Redesigning a minibinder against a putative copper-binding protein from Limnohabitans

The surface covered by this binder is a patch of β-strands with loops at its edge. Threonines, valines and methionines give it greasy ground, lysines ring part of it with positive charge, and a loop supplies a lone acidic residue. The target is a putative copper-binding protein from an unclassified Limnohabitans, and the sequence shown may be only one of its domains. The binder is a helical minibinder of 82 residues. All structures and binding outcomes here were computed from predicted interfaces; none has been measured.

Target sequence: MVKFLKPMLSVLVLCGGLSCGMTGMAQTAPQTPQTRSSAAAFTEAEVKKVDLSTGKVTLRHGEIKSLDMPPMTMVFTVKDKSLLQGVVAGDQVRFVVVSENGKLVITELVK

Starting binder sequence: SEEEEENLEGVDLEKDIPPDGLSFEEIEKLQKRKYRKAIRMLREYDPAAAERIRAEARAVGSLEMMPVYFVKAKKALRAAQG

In the starting model, binder Phe24, on the first helix, lay across target Lys49, Asp51, Lys56, Val57 and Val75. Nearby, Ile27 packed on Thr58 and Val75, Glu28 formed a salt bridge with Lys56, and Gln31 hydrogen-bonded to the backbone of Thr73. Asp16, in the loop before that helix, also bonded to Thr73. On the third helix, Met65, Pro67, Val68 and Val71 gave apolar contacts, Glu64 bonded to Thr77, and Lys75 paired with Asp68. Each mutant below was built on the running best, which at first was this design.

The first mutant carried leucine 22 to tryptophan, phenylalanine 24 to proline, glutamine 31 to isoleucine and glutamate 64 to serine. Leu22 had only grazed Lys49; the other three made the contacts just described. The mutant ranked about level, and the running best stayed. Trp22 gained packing on Lys48, Lys49 and Thr73, but Pro24 kept only Lys56 and Val75, and Asp16 lost its bonds to Thr73. Gains from the large aromatic ring probably offset losses elsewhere.

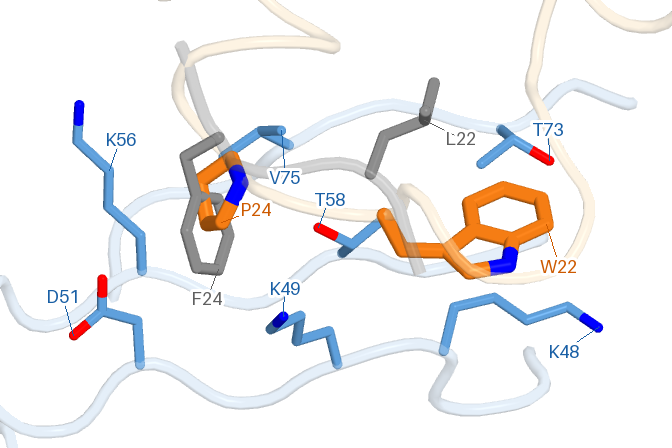
Close-up of phenylalanine 24 to proline and leucine 22 to tryptophan, with the old side chains gray, the new ones orange and target residues including Lys48, Lys49 and Val75 blue. In every panel, a dashed line is a polar contact in that particular model; a bond that most other predictions lack is treated as absent in the text.

The next mutant combined aspartate 16 to glutamate, glutamate 64 to tyrosine and methionine 65 to isoleucine. Asp16 had bonded to Thr73, Glu64 to Thr77, and Met65 had packed on Gly102, Lys103 and Leu104. Predicted affinity was far lower, and the replacements were dropped. The model no longer placed the binder reliably, so no new contacts can be read and no single replacement can be blamed.

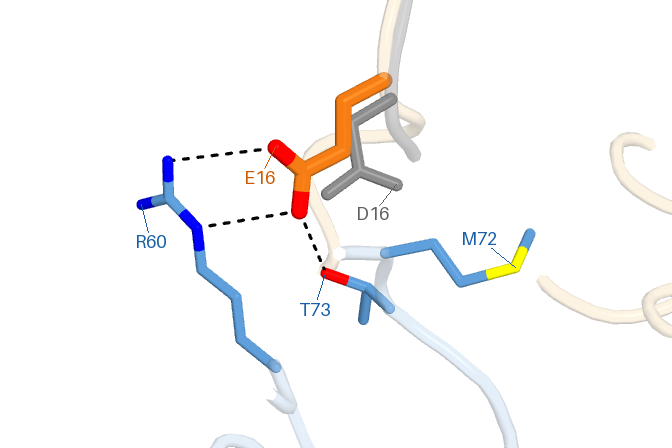
Close-up of aspartate 16 to glutamate, with target Arg60, Met72 and Thr73.

Then came leucine 22 to lysine, phenylalanine 24 to leucine, glutamate 64 to lysine and valine 71 to leucine. Val71 had packed on Pro70. This mutant ranked far lower, again without a trustworthy placement, and the running best was unchanged. Two new lysines facing a lysine-rich surface may have been repelled by it.

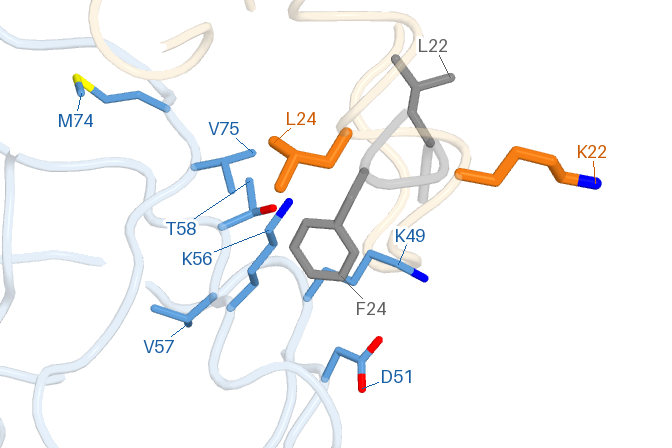
Close-up of phenylalanine 24 to leucine and leucine 22 to lysine, laid onto the earlier design's pose, with target residues including Lys49, Lys56 and Val75.

Another mutant paired aspartate 16 to methionine with phenylalanine 24 to tyrosine and glutamate 64 to leucine. The two acids had supplied hydrogen bonds to Thr73 and Thr77. The modelled interface deteriorated badly, and the starting design remained the running best. With no dependable pose, the likeliest reason is that methionine and leucine side chains cannot replace those hydrogen bonds.

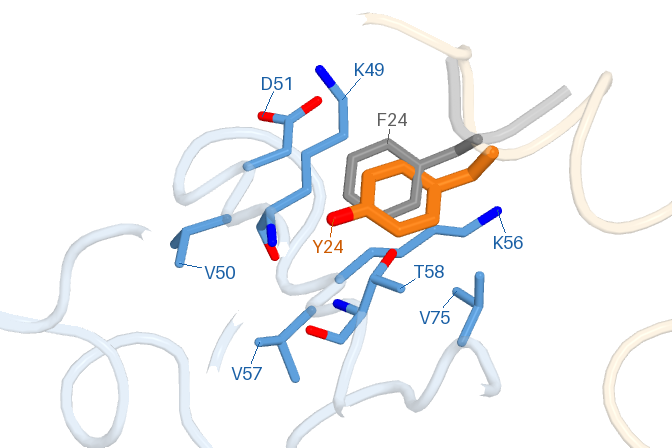
Close-up of phenylalanine 24 to tyrosine, laid onto the earlier design's pose, with target residues including Lys49, Asp51 and Val75.

Aspartate 16 to glutamate returned alongside phenylalanine 24 to threonine, glutamate 64 to arginine and methionine 65 to leucine. Predicted affinity was lower, and nothing was carried forward. Leu65 kept all of Met65's contacts, and Arg64 still bonded to Thr77, though it sat near the like charge of Lys56. Glu16 kept one bond to Thr73 but lost the one to its backbone. Thr24 touched only Lys56 and Val75, probably because it is much smaller than phenylalanine.

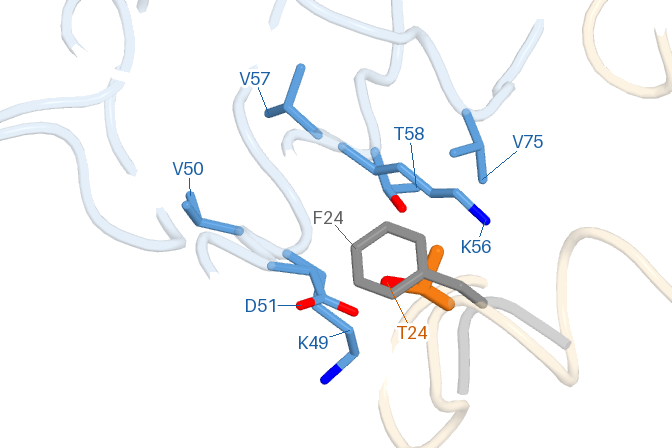
Close-up of phenylalanine 24 to threonine, with target residues including Lys49, Lys56 and Val75.

The following mutant held isoleucine 17 to tyrosine, valine 60 to glutamine and methionine 65 to aspartate. Ile17 had brushed Thr73, and Val60 had packed on Gly102. It ranked lower, so the running best stood. Tyr17 gained packing on Lys48 and Thr73, but Asp65 only grazed Gly102 and Leu104, and Gln31 and Glu64 lost their hydrogen bonds. A short, charged aspartate is probably a poor substitute for methionine's greasy reach.

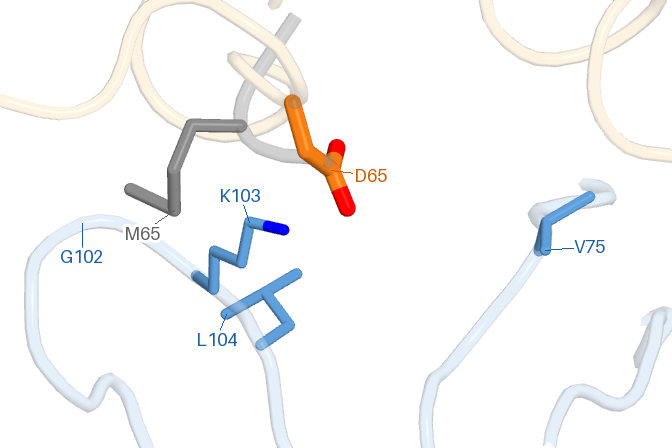
Close-up of methionine 65 to aspartate, with target Val75, Gly102, Lys103 and Leu104.

Serine 23 to asparagine, glutamate 28 to lysine and proline 67 to serine were tried together. Ser23 had barely met Lys49, Glu28 had paired with Lys56, and Pro67 had packed on Met72 and Met74. The result ranked far lower and was set aside, its pose too uncertain to read. Placing Lys28 near Lys56 probably turned attraction into repulsion, though the other two replacements may have contributed.

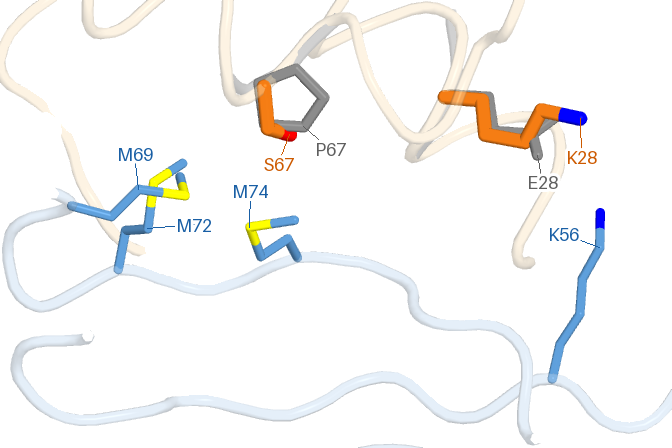
Close-up of proline 67 to serine and glutamate 28 to lysine, laid onto the earlier design's pose, with target Lys56, Met69, Met72 and Met74.

Next, proline 19 to alanine, phenylalanine 24 to methionine, glutamine 31 to methionine and valine 68 to glycine were combined. Pro19 had skimmed Lys48, and Val68 had packed on Leu104. The modelled interface got worse, and the starting design was kept. Ala19 bonded to Lys49 through its own backbone, and Met24 touched even more residues than Phe24 had. Against that, Met31 lost the bond to the Thr73 backbone and Gly68 merely grazed Met69, probably because glycine has no side chain to pack.

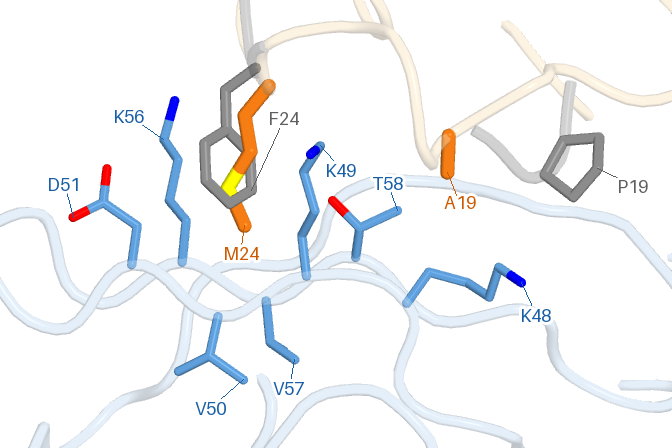
Close-up of phenylalanine 24 to methionine and proline 19 to alanine, with target residues including Lys48, Lys49 and Lys56.

A mutant with glutamate 64 to proline, proline 67 to threonine and lysine 75 to arginine altered three contacts of the third helix: the bond to Thr77, the packing on Met72 and Met74, and the pairing with Asp68. Predicted affinity fell a long way, and the replacements were discarded. No reliable pose emerged. Proline cannot make Glu64's side-chain bond, which may be part of the reason.

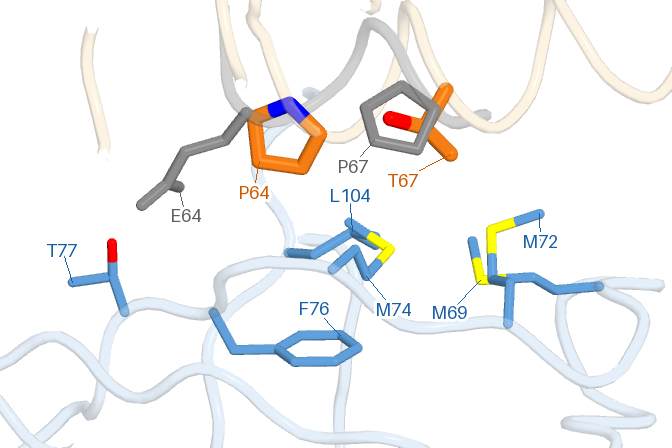
Close-up of glutamate 64 to proline and proline 67 to threonine, with target residues including Met72, Met74 and Thr77.

Phenylalanine 24 to tyrosine came back with serine 62 to tyrosine, valine 71 to isoleucine and lysine 75 to arginine. Ser62 had only a light touch on Gly102. This too ranked far lower, and the running best held. The binder was not placed with confidence, so the contacts offer no explanation, even though several of these replacements were chemically mild.

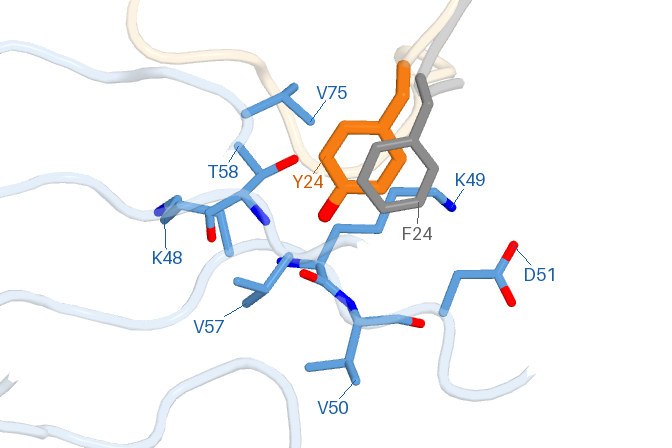
Close-up of phenylalanine 24 to tyrosine, laid onto the earlier design's pose, with target residues including Lys48, Lys49 and Val75.

Valine 60 to alanine, glutamate 64 to serine and proline 67 to arginine formed the next set. Val60 had packed on Gly102, Glu64 had bonded to Thr77, and Pro67 had covered the two methionines. The mutant ranked far lower, with no usable pose, and was not kept. A charged arginine is probably ill suited to the greasy ground of Met72 and Met74, but the set does not isolate it.

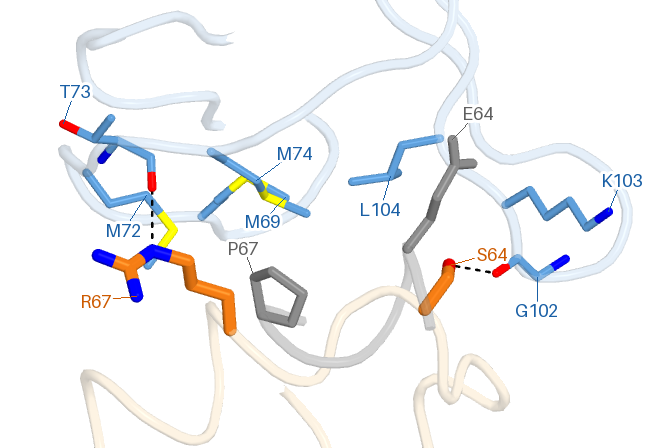
Close-up of glutamate 64 to serine and proline 67 to arginine, with target residues including Met72, Met74 and Leu104.

In the mutant after that, isoleucine 17 to serine and leucine 22 to glutamine altered two light contacts, with Thr73 and Lys49, while lysine 75 to tyrosine removed the partner of Asp68. Predicted affinity was lower, and the starting design stayed in place. The binder shifted on the target. Tyr75 packed on Pro70, Ser17 and Gln22 touched nothing steadily, and Asp16 lost its contacts with Met72 and Thr73. An uncharged tyrosine could not keep the salt bridge, which may have helped loosen the pose.

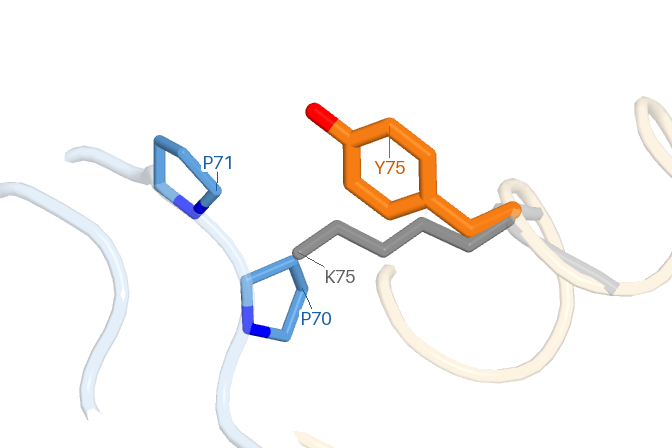
Close-up of lysine 75 to tyrosine, the old binder laid onto the new pose, with target Pro70 and Pro71.

Glutamate 5 to asparagine, glutamine 31 to asparagine and alanine 48 to glutamate were then introduced. Only Gln31 had touched the target, at the backbone of Thr73. The mutant ranked higher and became the running best. Asn31 kept that bond, Ile17 now packed on Arg60, Pro18 on Thr73 and Ile27 on Met74, while Glu28 gave up its salt bridge with Lys56. The shorter amide may have let the helix settle closer, but the other two replacements came with it.

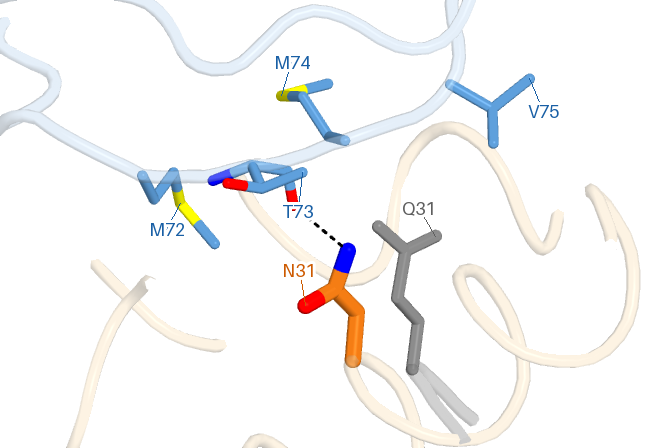
Close-up of glutamine 31 to asparagine, with target Met72, Thr73, Met74 and Val75.

On this new base, isoleucine 17 to glutamine, phenylalanine 24 to asparagine and asparagine 31 to isoleucine were tried. The old residues had met Arg60, the broad strand patch and the Thr73 backbone, respectively. The mutant ranked lower and was not adopted. Gln17 still packed on Arg60, and the salt bridge from Glu28 to Lys56 returned, but Asn24 kept only Val75 and a bond to Thr58, and Ile31 traded its hydrogen bond for packing on Met74. Asparagine is probably too small and polar to do the work of Phe24.

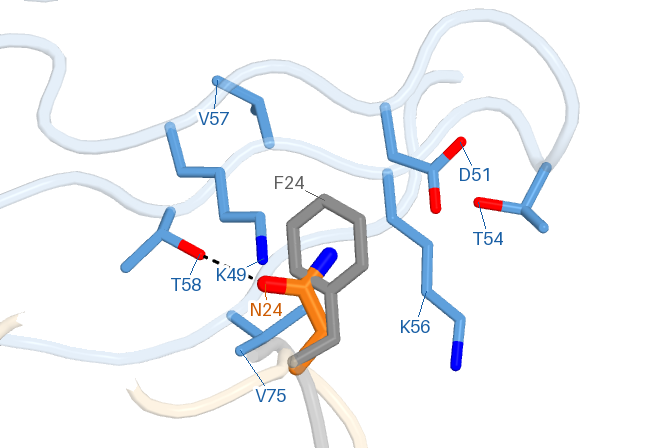
Close-up of phenylalanine 24 to asparagine, with target residues including Lys49, Thr58 and Val75.

The next replacements were isoleucine 17 to valine, phenylalanine 24 to isoleucine, isoleucine 27 to alanine and glutamate 28 to arginine. Ile27 had packed on Thr58, Thr73, Met74 and Val75, and Glu28 on Val75. Predicted affinity was far lower, and the running best remained. The pose shifted: Ile24 and Ala27 lost steady contact, Asn31 lost its bond to Thr73, and Arg28 sat near Lys56. Lost apolar bulk and like charge probably both hurt.

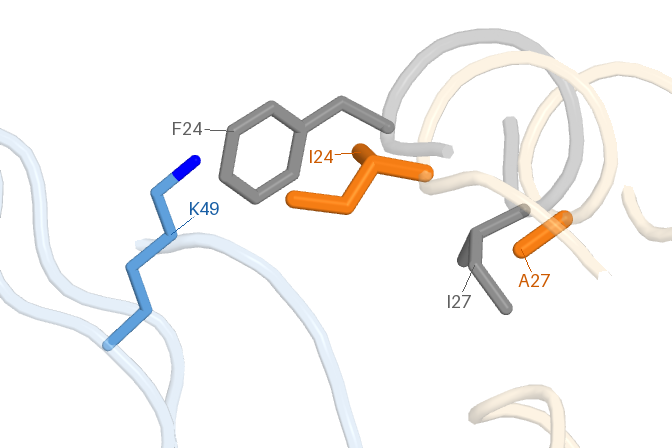
Close-up of phenylalanine 24 to isoleucine and isoleucine 27 to alanine, the old binder laid onto the new pose, with target Lys49.

Isoleucine 17 to valine was repeated with aspartate 20 to glutamate, isoleucine 27 to arginine and phenylalanine 70 to histidine. Asp20 had formed a salt bridge with Lys48, and Phe70 had skimmed Met72. The mutant ranked far lower without a credible pose, and none of it was retained. Arg27 is the likeliest source of trouble, since it put charge where an apolar side chain had packed.

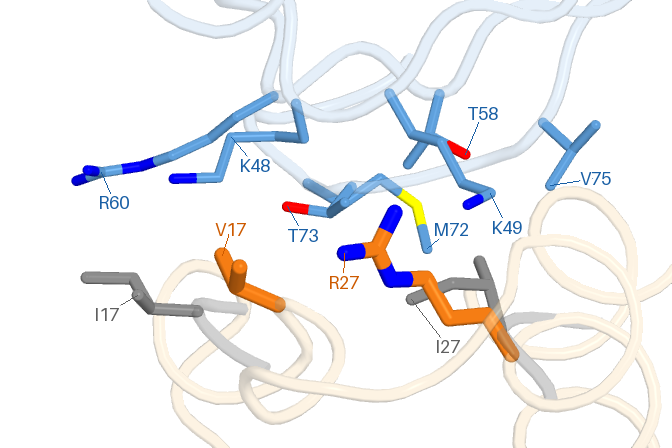
Close-up of isoleucine 27 to arginine and isoleucine 17 to valine, laid onto the earlier design's pose, with target residues including Thr58, Arg60 and Val75.

Lysine 29 to leucine, lysine 32 to arginine, valine 71 to alanine and lysine 74 to leucine came next. Val71 had packed on Met69 and Pro70; the three lysines had touched nothing steadily. The modelled interface improved greatly, and this mutant became the running best. Leu74 now packed on Pro70, Ala71 kept Met69, Asn31 reached Met72 and Val68 packed on Leu104. An apolar leucine beside a proline is a plausible gain, but the four replacements were never separated.

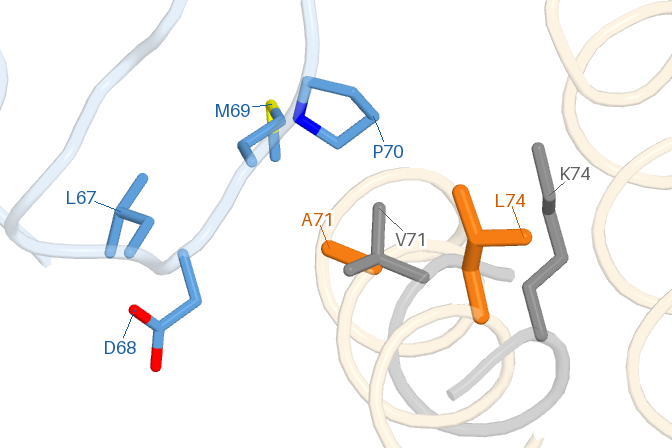
Close-up of valine 71 to alanine and lysine 74 to leucine, with target Leu67, Asp68, Met69 and Pro70.

Building on that, a mutant took proline 18 to asparagine, aspartate 20 to glutamate and leucine 30 to alanine. Pro18 had packed on Thr73, Asp20 had grazed Lys48, and Leu30 had no steady contact. It ranked higher and was carried forward. Asn18 let go of the target, but Asp16 regained its packing and both hydrogen bonds at Thr73, while Ile27 gave up Thr73 and Met74. Removing Pro18 may have made room for Asp16, though that is a guess from the contacts.

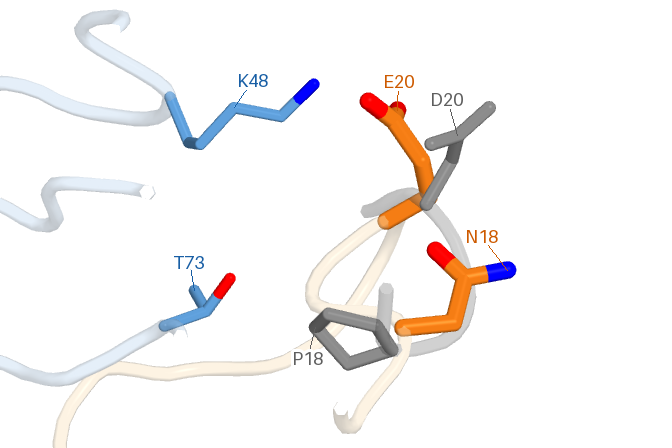
Close-up of aspartate 20 to glutamate and proline 18 to asparagine, with target Lys48 and Thr73.

Serine 23 to asparagine, phenylalanine 24 to tyrosine and phenylalanine 70 to isoleucine were then placed on the running best. Ser23 had grazed Lys49, Phe24 had spanned its usual patch, and Phe70 had packed on Met72. Predicted affinity was far lower, and the running best was left as it was. Tyr24 kept most of its contacts and even bonded to the backbone of Asp51, but Ile70 lost Met72, as did Pro67. Losing the aromatic ring at 70 may matter, yet the contacts do not account for so large a drop.

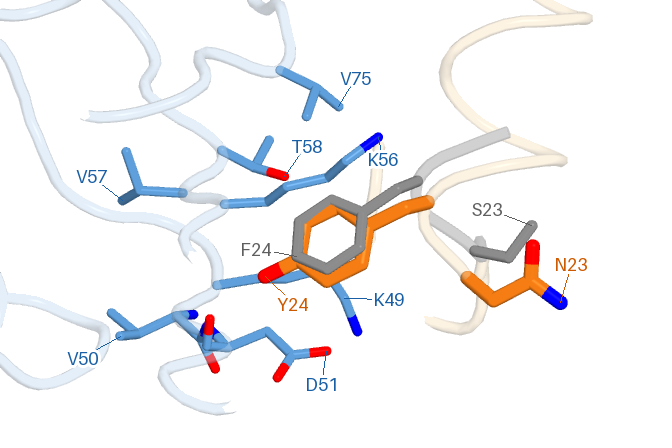
Close-up of phenylalanine 24 to tyrosine and serine 23 to asparagine, with target residues including Lys49, Asp51 and Val75.

The best design overall was therefore the one carrying asparagine 18, glutamate 20 and alanine 30 on top of the earlier accepted replacements. It ranked far higher than the starting design, with a confidently predicted interface.

Final binder sequence: SEEENENLEGVDLEKDINPEGLSFEEIELANRRKYRKAIRMLREYDPEAAERIRAEARAVGSLEMMPVYFAKALKALRAAQG

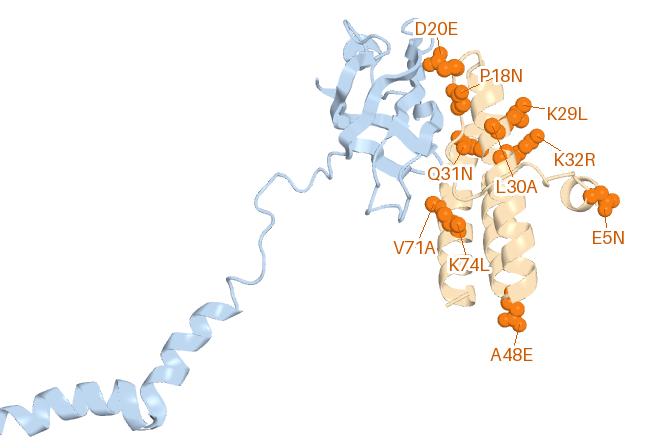
The whole final complex, with the target pale blue, the binder pale orange and the side chains that differ from the start shown as orange spheres.

What this target appears to want is a broad apolar contact pinned by a few well-placed polar ones. At binder position 24, the predictions favor phenylalanine over Val75 and its neighbors: no replacement there improved the ranking, including tyrosine and methionine, which could keep much of the contact. They favor isoleucine at 27, where alanine and arginine both came with large losses, and proline at 67 over Met72 and Met74, where serine, threonine and arginine did too. Methionine at 65 and phenylalanine at 70 also look worth keeping, though leucine at 65 preserved every contact in a mutant that still ranked lower.

Among the polar positions, the predictions favor aspartate at 16 and asparagine at 31, both reaching Thr73, glutamate at 64 for Thr77, and lysine at 75 for Asp68. Position 28 should stay acidic or at least avoid positive charge, because Lys56 lies close by. At 71 and 74, a small alanine and an apolar leucine arrived with the largest gain, while leucine or isoleucine at 71 appeared only in mutants that fell far. Because replacements were always tested in groups, these are leanings rather than proofs, and single replacements would be the natural way to test them.